# Tuning an antibody against a KH domain, trial by trial

The target is a KH domain of rat Far upstream element-binding protein 2: GGEMTFSIPTHKCGLVIGRGGENVKAINQQTGAFVEISRQLPPNGDPNFKLFVIRGSPQQIDHAKQLI

The starting binder is an antibody Fv: VH: EVQLVESGGGLVQPGGSLRLSCAASGYTFSDYAMNWVRQAPGKGLEWVGRIIPQYEFDQYSGKFKGRFTISADTSKNTAYLQMNSLRAEDTAVYYCARLPVGDEDETDVWGQGTLVTVSS VL: DIQMTQSPSSLSASVGDRVTITCRSSQSLLDSDGDSYLEWYQQKPGKAPKLLIYKASNLQSGVPSRFSGSGSGTDFTLTISSLQPEDFATYYCFQDFDDVATFGQGTKVEIK

The target site spans helix residues such as Cys13, Ile17, Val24 and Lys25, strand residues Phe34 to Ile37 and Lys50, and loop residues Arg19 to Gly21 and Arg39. Numbering runs sequentially along each chain. Every structure and outcome here comes from computation, not measurement.

Each trial modifies the best design so far, the incumbent. The first incumbent is the starting Fv, which has no reliable docked position.

## Trial 1: heavy-chain R50P

Arg50, in CDR-H2, has no assignable contacts yet. R50P likely makes the binder looser than the incumbent. Docking remains uncertain, so contacts cannot explain the drop, and Arg50 stays.

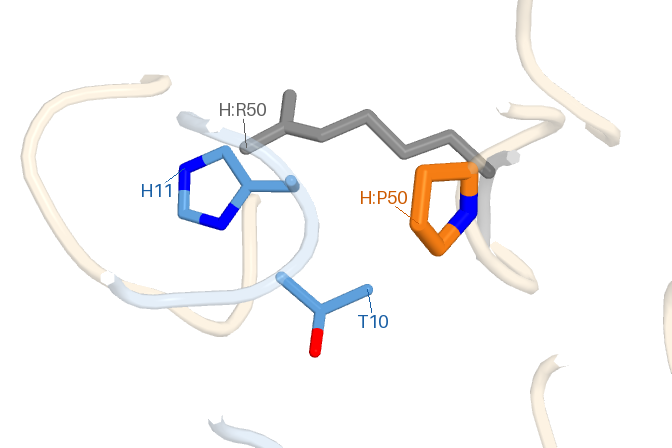
Heavy-chain R50P with target Thr10 and His11, the old binder overlaid on the new pose (old side chain gray, new orange, target residues blue). Dashes in these pictures mark polar contacts in a single prediction; a bond that most other predictions lack is treated as absent in the text.

## Trial 2: light-chain D98E

This substitution lengthens Asp98 in CDR-L3, whose partners are unknown, while keeping its charge. Predicted recognition of the target is about equal to the incumbent's. No clear pose emerges, and Asp98 stays.

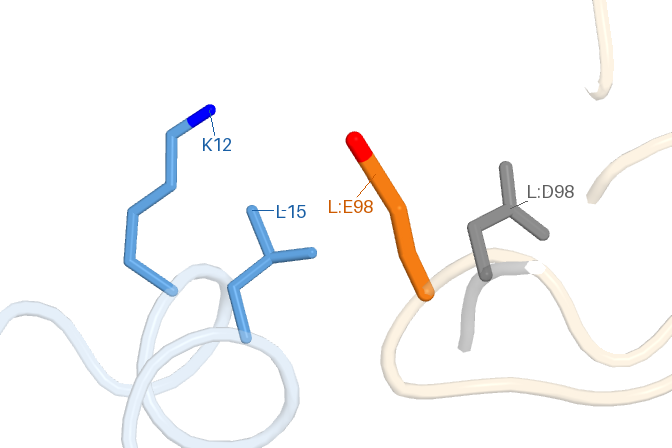
Light-chain D98E with target Lys12 and Leu15.

## Trial 3: light-chain Y37S

Tyr37 in CDR-L1, also without known partners, shrinks to serine. The binder carrying Y37S roughly matches the incumbent in predicted binding. With neither version convincingly docked, this says little about the ring's value. Tyr37 stays.

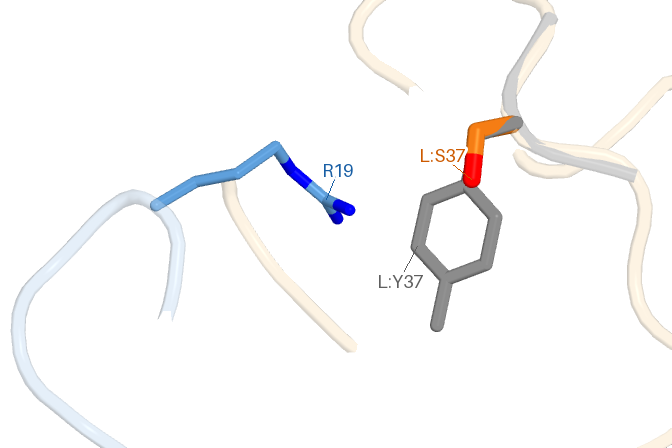
Light-chain Y37S with target Arg19, the old binder overlaid on the new pose.

## Trial 4: heavy-chain A33Y and F57K, light-chain D98Y

These substitutions add rings to CDR-H1 and CDR-L3 and trade one for a positive charge in CDR-H2, all at positions without established contacts. Together they likely loosen binding. The pose is still unresolved, no single substitution can be blamed, and none is kept.

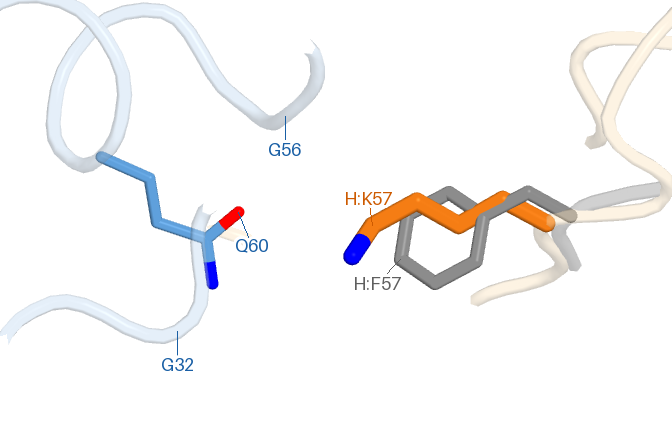
Heavy-chain F57K with target Gly32, Gly56 and Gln60, the old binder overlaid on the new pose.

## Trial 5: heavy-chain D31F, E56G and V101Q

Each heavy-chain CDR changes, removing two acids and making Val101 polar. None of the old residues has a dependable contact. Predicted recognition is poorer than the incumbent's. There is again no settled interface to explain why, and the set is dropped.

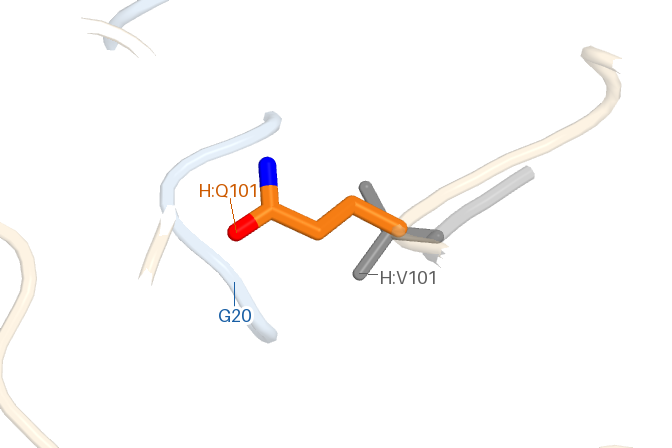
Heavy-chain V101Q with target Gly20, the old binder overlaid on the new pose.

## Trial 6: heavy-chain Y55P

Tyr55 in CDR-H2, with no defined partners, becomes proline. This binder is predicted to outperform the incumbent and takes its place.

A credible pose now appears, with Pro55 nestled against target Ile17, Val24, Glu36 and Ile37. Proline is compact and restricts its own backbone, so it may both fit this largely hydrophobic patch between helix and strand and hold the loop in a suitable shape.

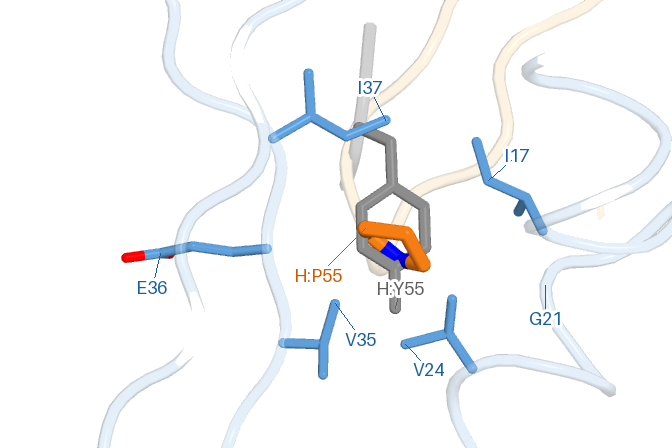
Heavy-chain Y55P with target Ile17, Gly21, Val24, Val35, Glu36 and Ile37.

## Trial 7: heavy-chain D103R

This reverses the charge of Asp103 in CDR-H3, which has no lasting contact with the target. Binding is likely neither tighter nor looser. The arginine only brushes target Gly20 and Glu22, probably too peripheral a contact for its charge to matter. Asp103 stays.

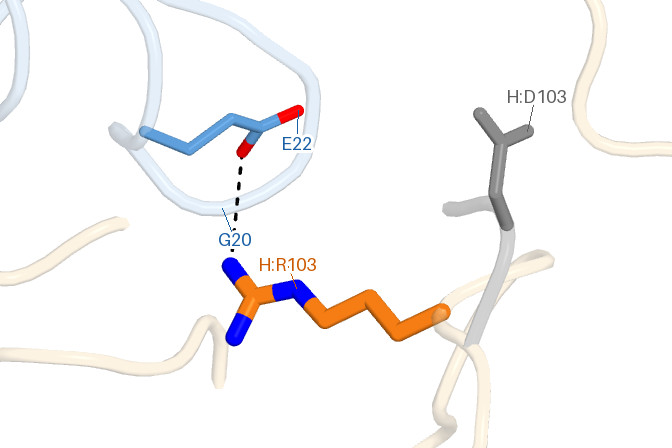
Heavy-chain D103R with target Gly20 and Glu22.

## Trial 8: heavy-chain R50L

Arg50, which grazes target Arg19, becomes leucine. Predicted recognition is far poorer than the incumbent's, and the pose becomes unreliable. So faint a contact does not explain the loss. Since proline also hurt here, Arg50 may support the binder's own loops, and it is retained.

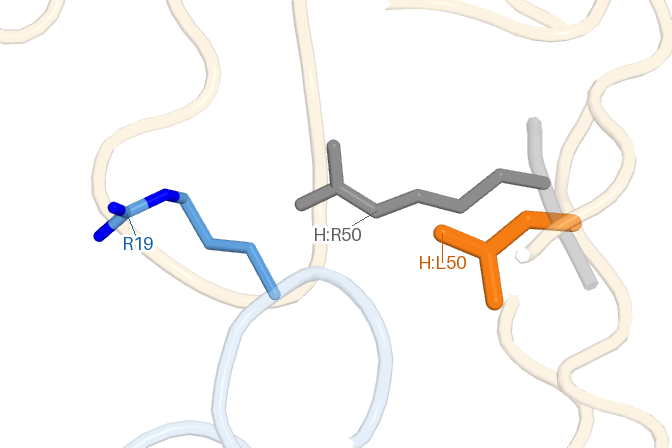
Heavy-chain R50L with target Arg19.

## Trial 9: heavy-chain A33Y, light-chain D31Y and D96H

Heavy-chain Ala33 lightly touches target Arg19 and Gly20. In the light chain, Asp96 skims that same arginine and Asp31 has no stable partner. The variant is predicted to underperform the incumbent by a wide margin.

It no longer docks convincingly and is discarded. Adding three rings while removing two acids may suit the Arg19 region poorly, but their effects cannot be separated.

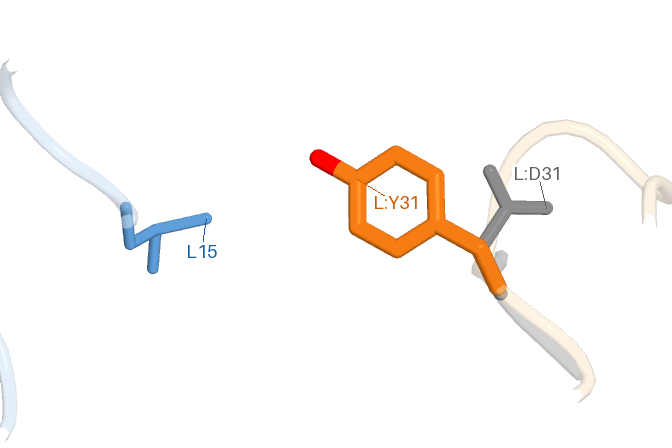
Light-chain D31Y with target Leu15, the variant overlaid on the earlier design's pose.

## Trial 10: heavy-chain E56Y and D103R, light-chain D31Y

Heavy-chain Glu56 forms a salt bridge with target Arg39, while the two aspartates lack steady contacts. The combination likely leaves binding about where it was.

The new contacts are faint: Tyr56 with target Ile37 and Arg39, Arg103 with Gly20, and Tyr31 with Leu15 and Arg19. The heavy-chain Gln54 backbone gains a hydrogen bond to target Lys25, and light-chain Asp98 settles against target Leu15. However, heavy-chain Glu56's salt bridge is gone, as are heavy-chain Asp31's bridge to Lys25 and Pro55's packing with Glu36. Gains and losses may cancel, and the incumbent stands.

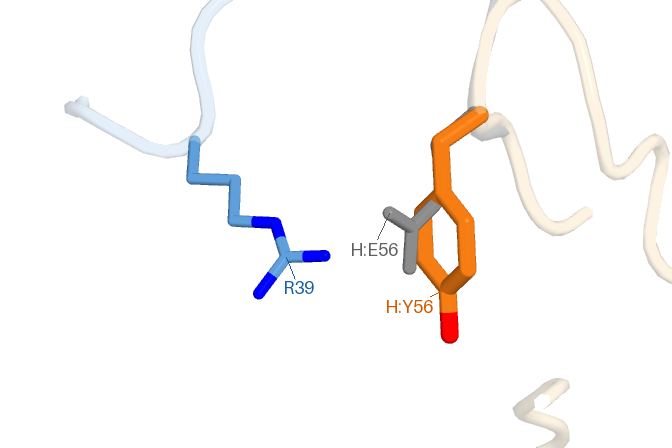
Heavy-chain E56Y with target Arg39.

## Trial 11: heavy-chain P55Y and V101S, light-chain D33N

Heavy-chain Pro55 fills the patch around target Ile17 and Val24, Val101 grazes target Arg19, Gly20 and Glu22, and light-chain Asp33 makes no consistent contact. Predicted recognition is much poorer in this variant.

Its pose dissolves, and it is rejected. Restoring Tyr55 is the likeliest cause, given trial 6, although the other substitutions may contribute.

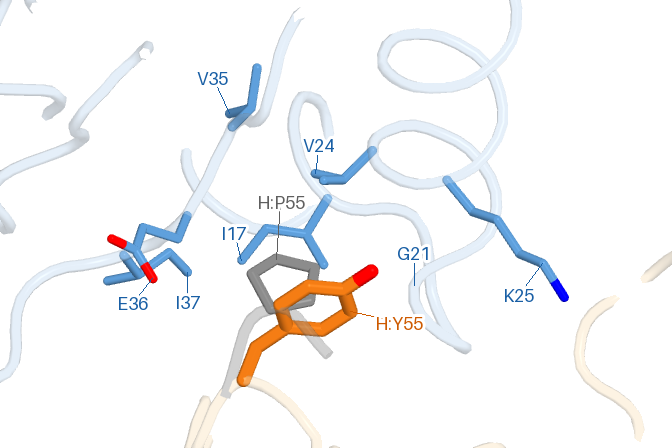
Heavy-chain P55Y with target Ile17, Gly21, Val24, Lys25, Val35, Glu36 and Ile37.

## Trial 12: heavy-chain A33Y and E56Y, light-chain F97V

Heavy-chain Ala33 just reaches target Arg19 and Gly20, Glu56 pairs with target Arg39, and light-chain Phe97 has no regular partner. The binder carrying all three substitutions is predicted to outperform the incumbent and replaces it.

Tyr56 lies against target Arg39, plausibly because an aromatic ring suits arginine's flat, charged end. Tyr33 brushes target Ile17, Arg19 and Gly20, and Val97 brushes Arg19. Elsewhere in the heavy chain, Pro55 gains a backbone-to-backbone hydrogen bond with target Ile37, Asp58 a salt bridge with Lys50, and Asp31 packing against Lys25, while Ile52 loses its packing with target Ile17 and Gly20.

The interface seems to reseat as a whole. Both tyrosines appeared in rejected sets, so credit goes to the combination.

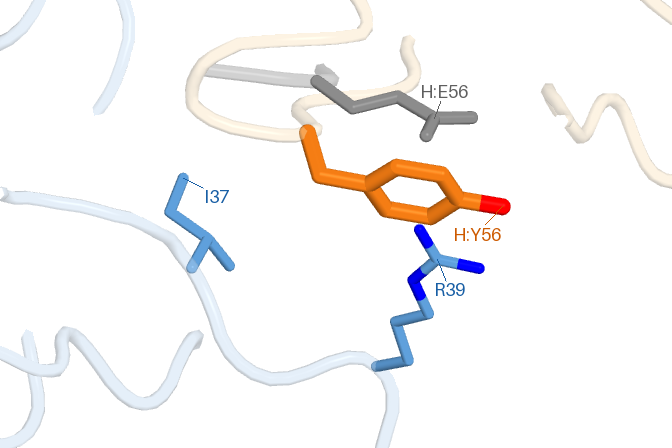
Heavy-chain E56Y with target Ile37 and Arg39.

## Trial 13: heavy-chain P55A and D58Y, light-chain Y37S

Heavy-chain Pro55 holds the hydrophobic patch and bonds to target Ile37, Asp58 pairs with target Lys50, and light-chain Tyr37 rests against target Arg19. Replacing them likely makes the binder much looser.

No trustworthy pose survives, perhaps because three footholds change at once. Y37S was neutral earlier, but in a binder without a defined interface. All three residues stay.

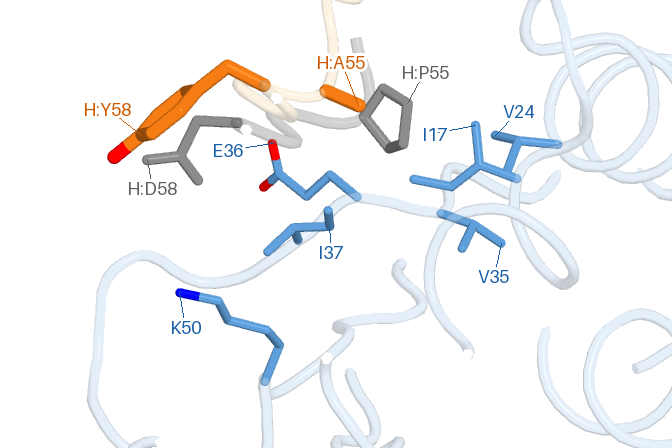
Heavy-chain P55A and D58Y with target Ile17, Val24, Val35, Glu36, Ile37 and Lys50.

## Trial 14: heavy-chain D31N and Y56F, light-chain D31E

Heavy-chain Asp31 lies against target Lys25 and bonds to it through its own backbone. Tyr56 leans on target Arg39, and light-chain Asp31 now forms a salt bridge with target Arg19. Predicted recognition is far poorer than the incumbent's.

Docking becomes uncertain, and the set is dropped. The substitutions look conservative, but a lost charge, a missing hydroxyl or a longer acid could each disturb a close fit.

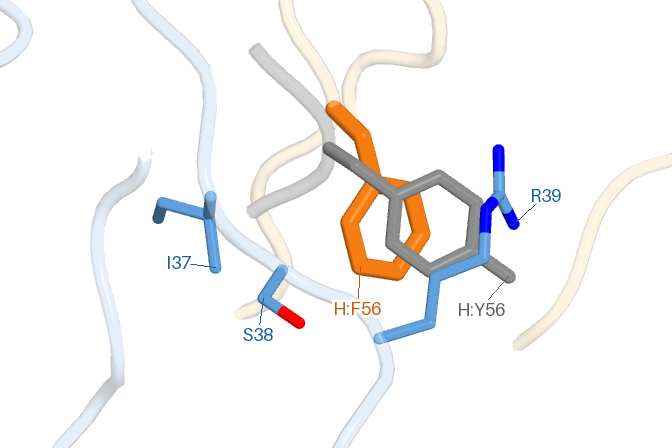
Heavy-chain Y56F with target Ile37, Ser38 and Arg39.

## Trial 15: heavy-chain D58L

Asp58, the salt-bridge partner of target Lys50, becomes leucine. This binder is predicted to fall far short of the incumbent. Leu58 finds no lasting contact. Leucine has a similar branched shape but no charge, so this lone substitution suggests that the charge pair matters. Asp58 stays.

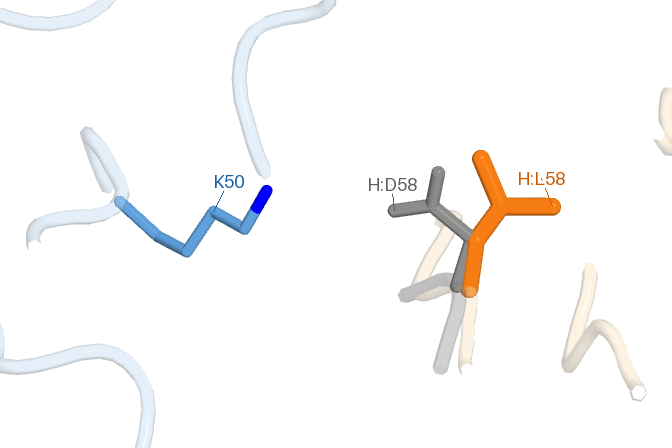
Heavy-chain D58L with target Lys50.

## Trial 16: heavy-chain V101T and D103R, light-chain D96H

Heavy-chain Val101 sits against target Arg19 and Gly20, Asp103 has no steady partner, and the backbone of light-chain Asp96 hydrogen-bonds to target Arg19. The substitutions likely make the binder tighter, and all three are kept.

Thr101 preserves the packing, as suits its valine-like shape. His96 keeps the backbone bond, and Arg103 remains unengaged. These unchanged contacts do not explain the gain, and no substitution can be singled out.

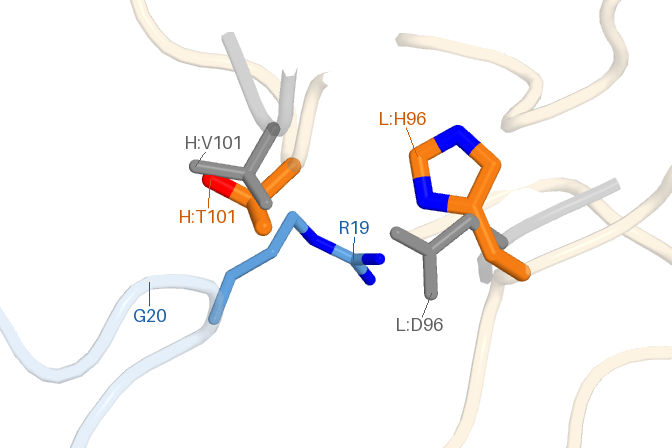
Heavy-chain V101T and light-chain D96H with target Arg19 and Gly20.

## The resulting design

The best design carries heavy-chain A33Y, Y55P, E56Y, V101T and D103R with light-chain D96H and F97V. It is predicted to bind far better than the start, with moderate confidence in the modelled interface.

Its sequence is: VH: EVQLVESGGGLVQPGGSLRLSCAASGYTFSDYYMNWVRQAPGKGLEWVGRIIPQPYFDQYSGKFKGRFTISADTSKNTAYLQMNSLRAEDTAVYYCARLPTGREDETDVWGQGTLVTVSS VL: DIQMTQSPSSLSASVGDRVTITCRSSQSLLDSDGDSYLEWYQQKPGKAPKLLIYKASNLQSGVPSRFSGSGSGTDFTLTISSLQPEDFATYYCFQHVDDVATFGQGTKVEIK

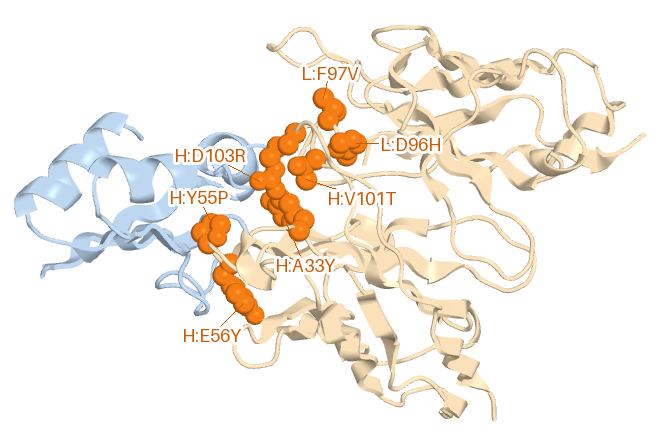
The final complex, with the target pale blue, the binder pale orange and side chains that differ from the start as orange spheres.

## What this target wants

The predictions favor a CDR-H2 that sits closely on the target's hydrophobic patch. The best evidence supports a compact, rigid proline at heavy-chain 55, against target Ile17, Val24 and Ile37, and an acid at 58, facing target Lys50. Alongside them, Phe57 contacts target Cys13, Ile17, Ile37 and Lys50, while Gln54 meets target Phe34 and hydrogen-bonds to the Val35 backbone.

Around that core, the models favor acids and rings facing the target's basic residues. Heavy-chain Asp31 pairs with Lys25, and Tyr56 lies against Arg39. Target Arg19 takes a salt bridge from light-chain Asp31, packing from Tyr37, and backbone hydrogen bonds from His96 and Val97. Heavy-chain Tyr33 and Thr101 cover target Gly20. These preferences are less certain, since they were not isolated in a docked binder.

The predictions argue against tyrosine at heavy-chain 55, leucine at 58, and proline or leucine at 50. They also caution against changing several contact residues at once, even conservatively.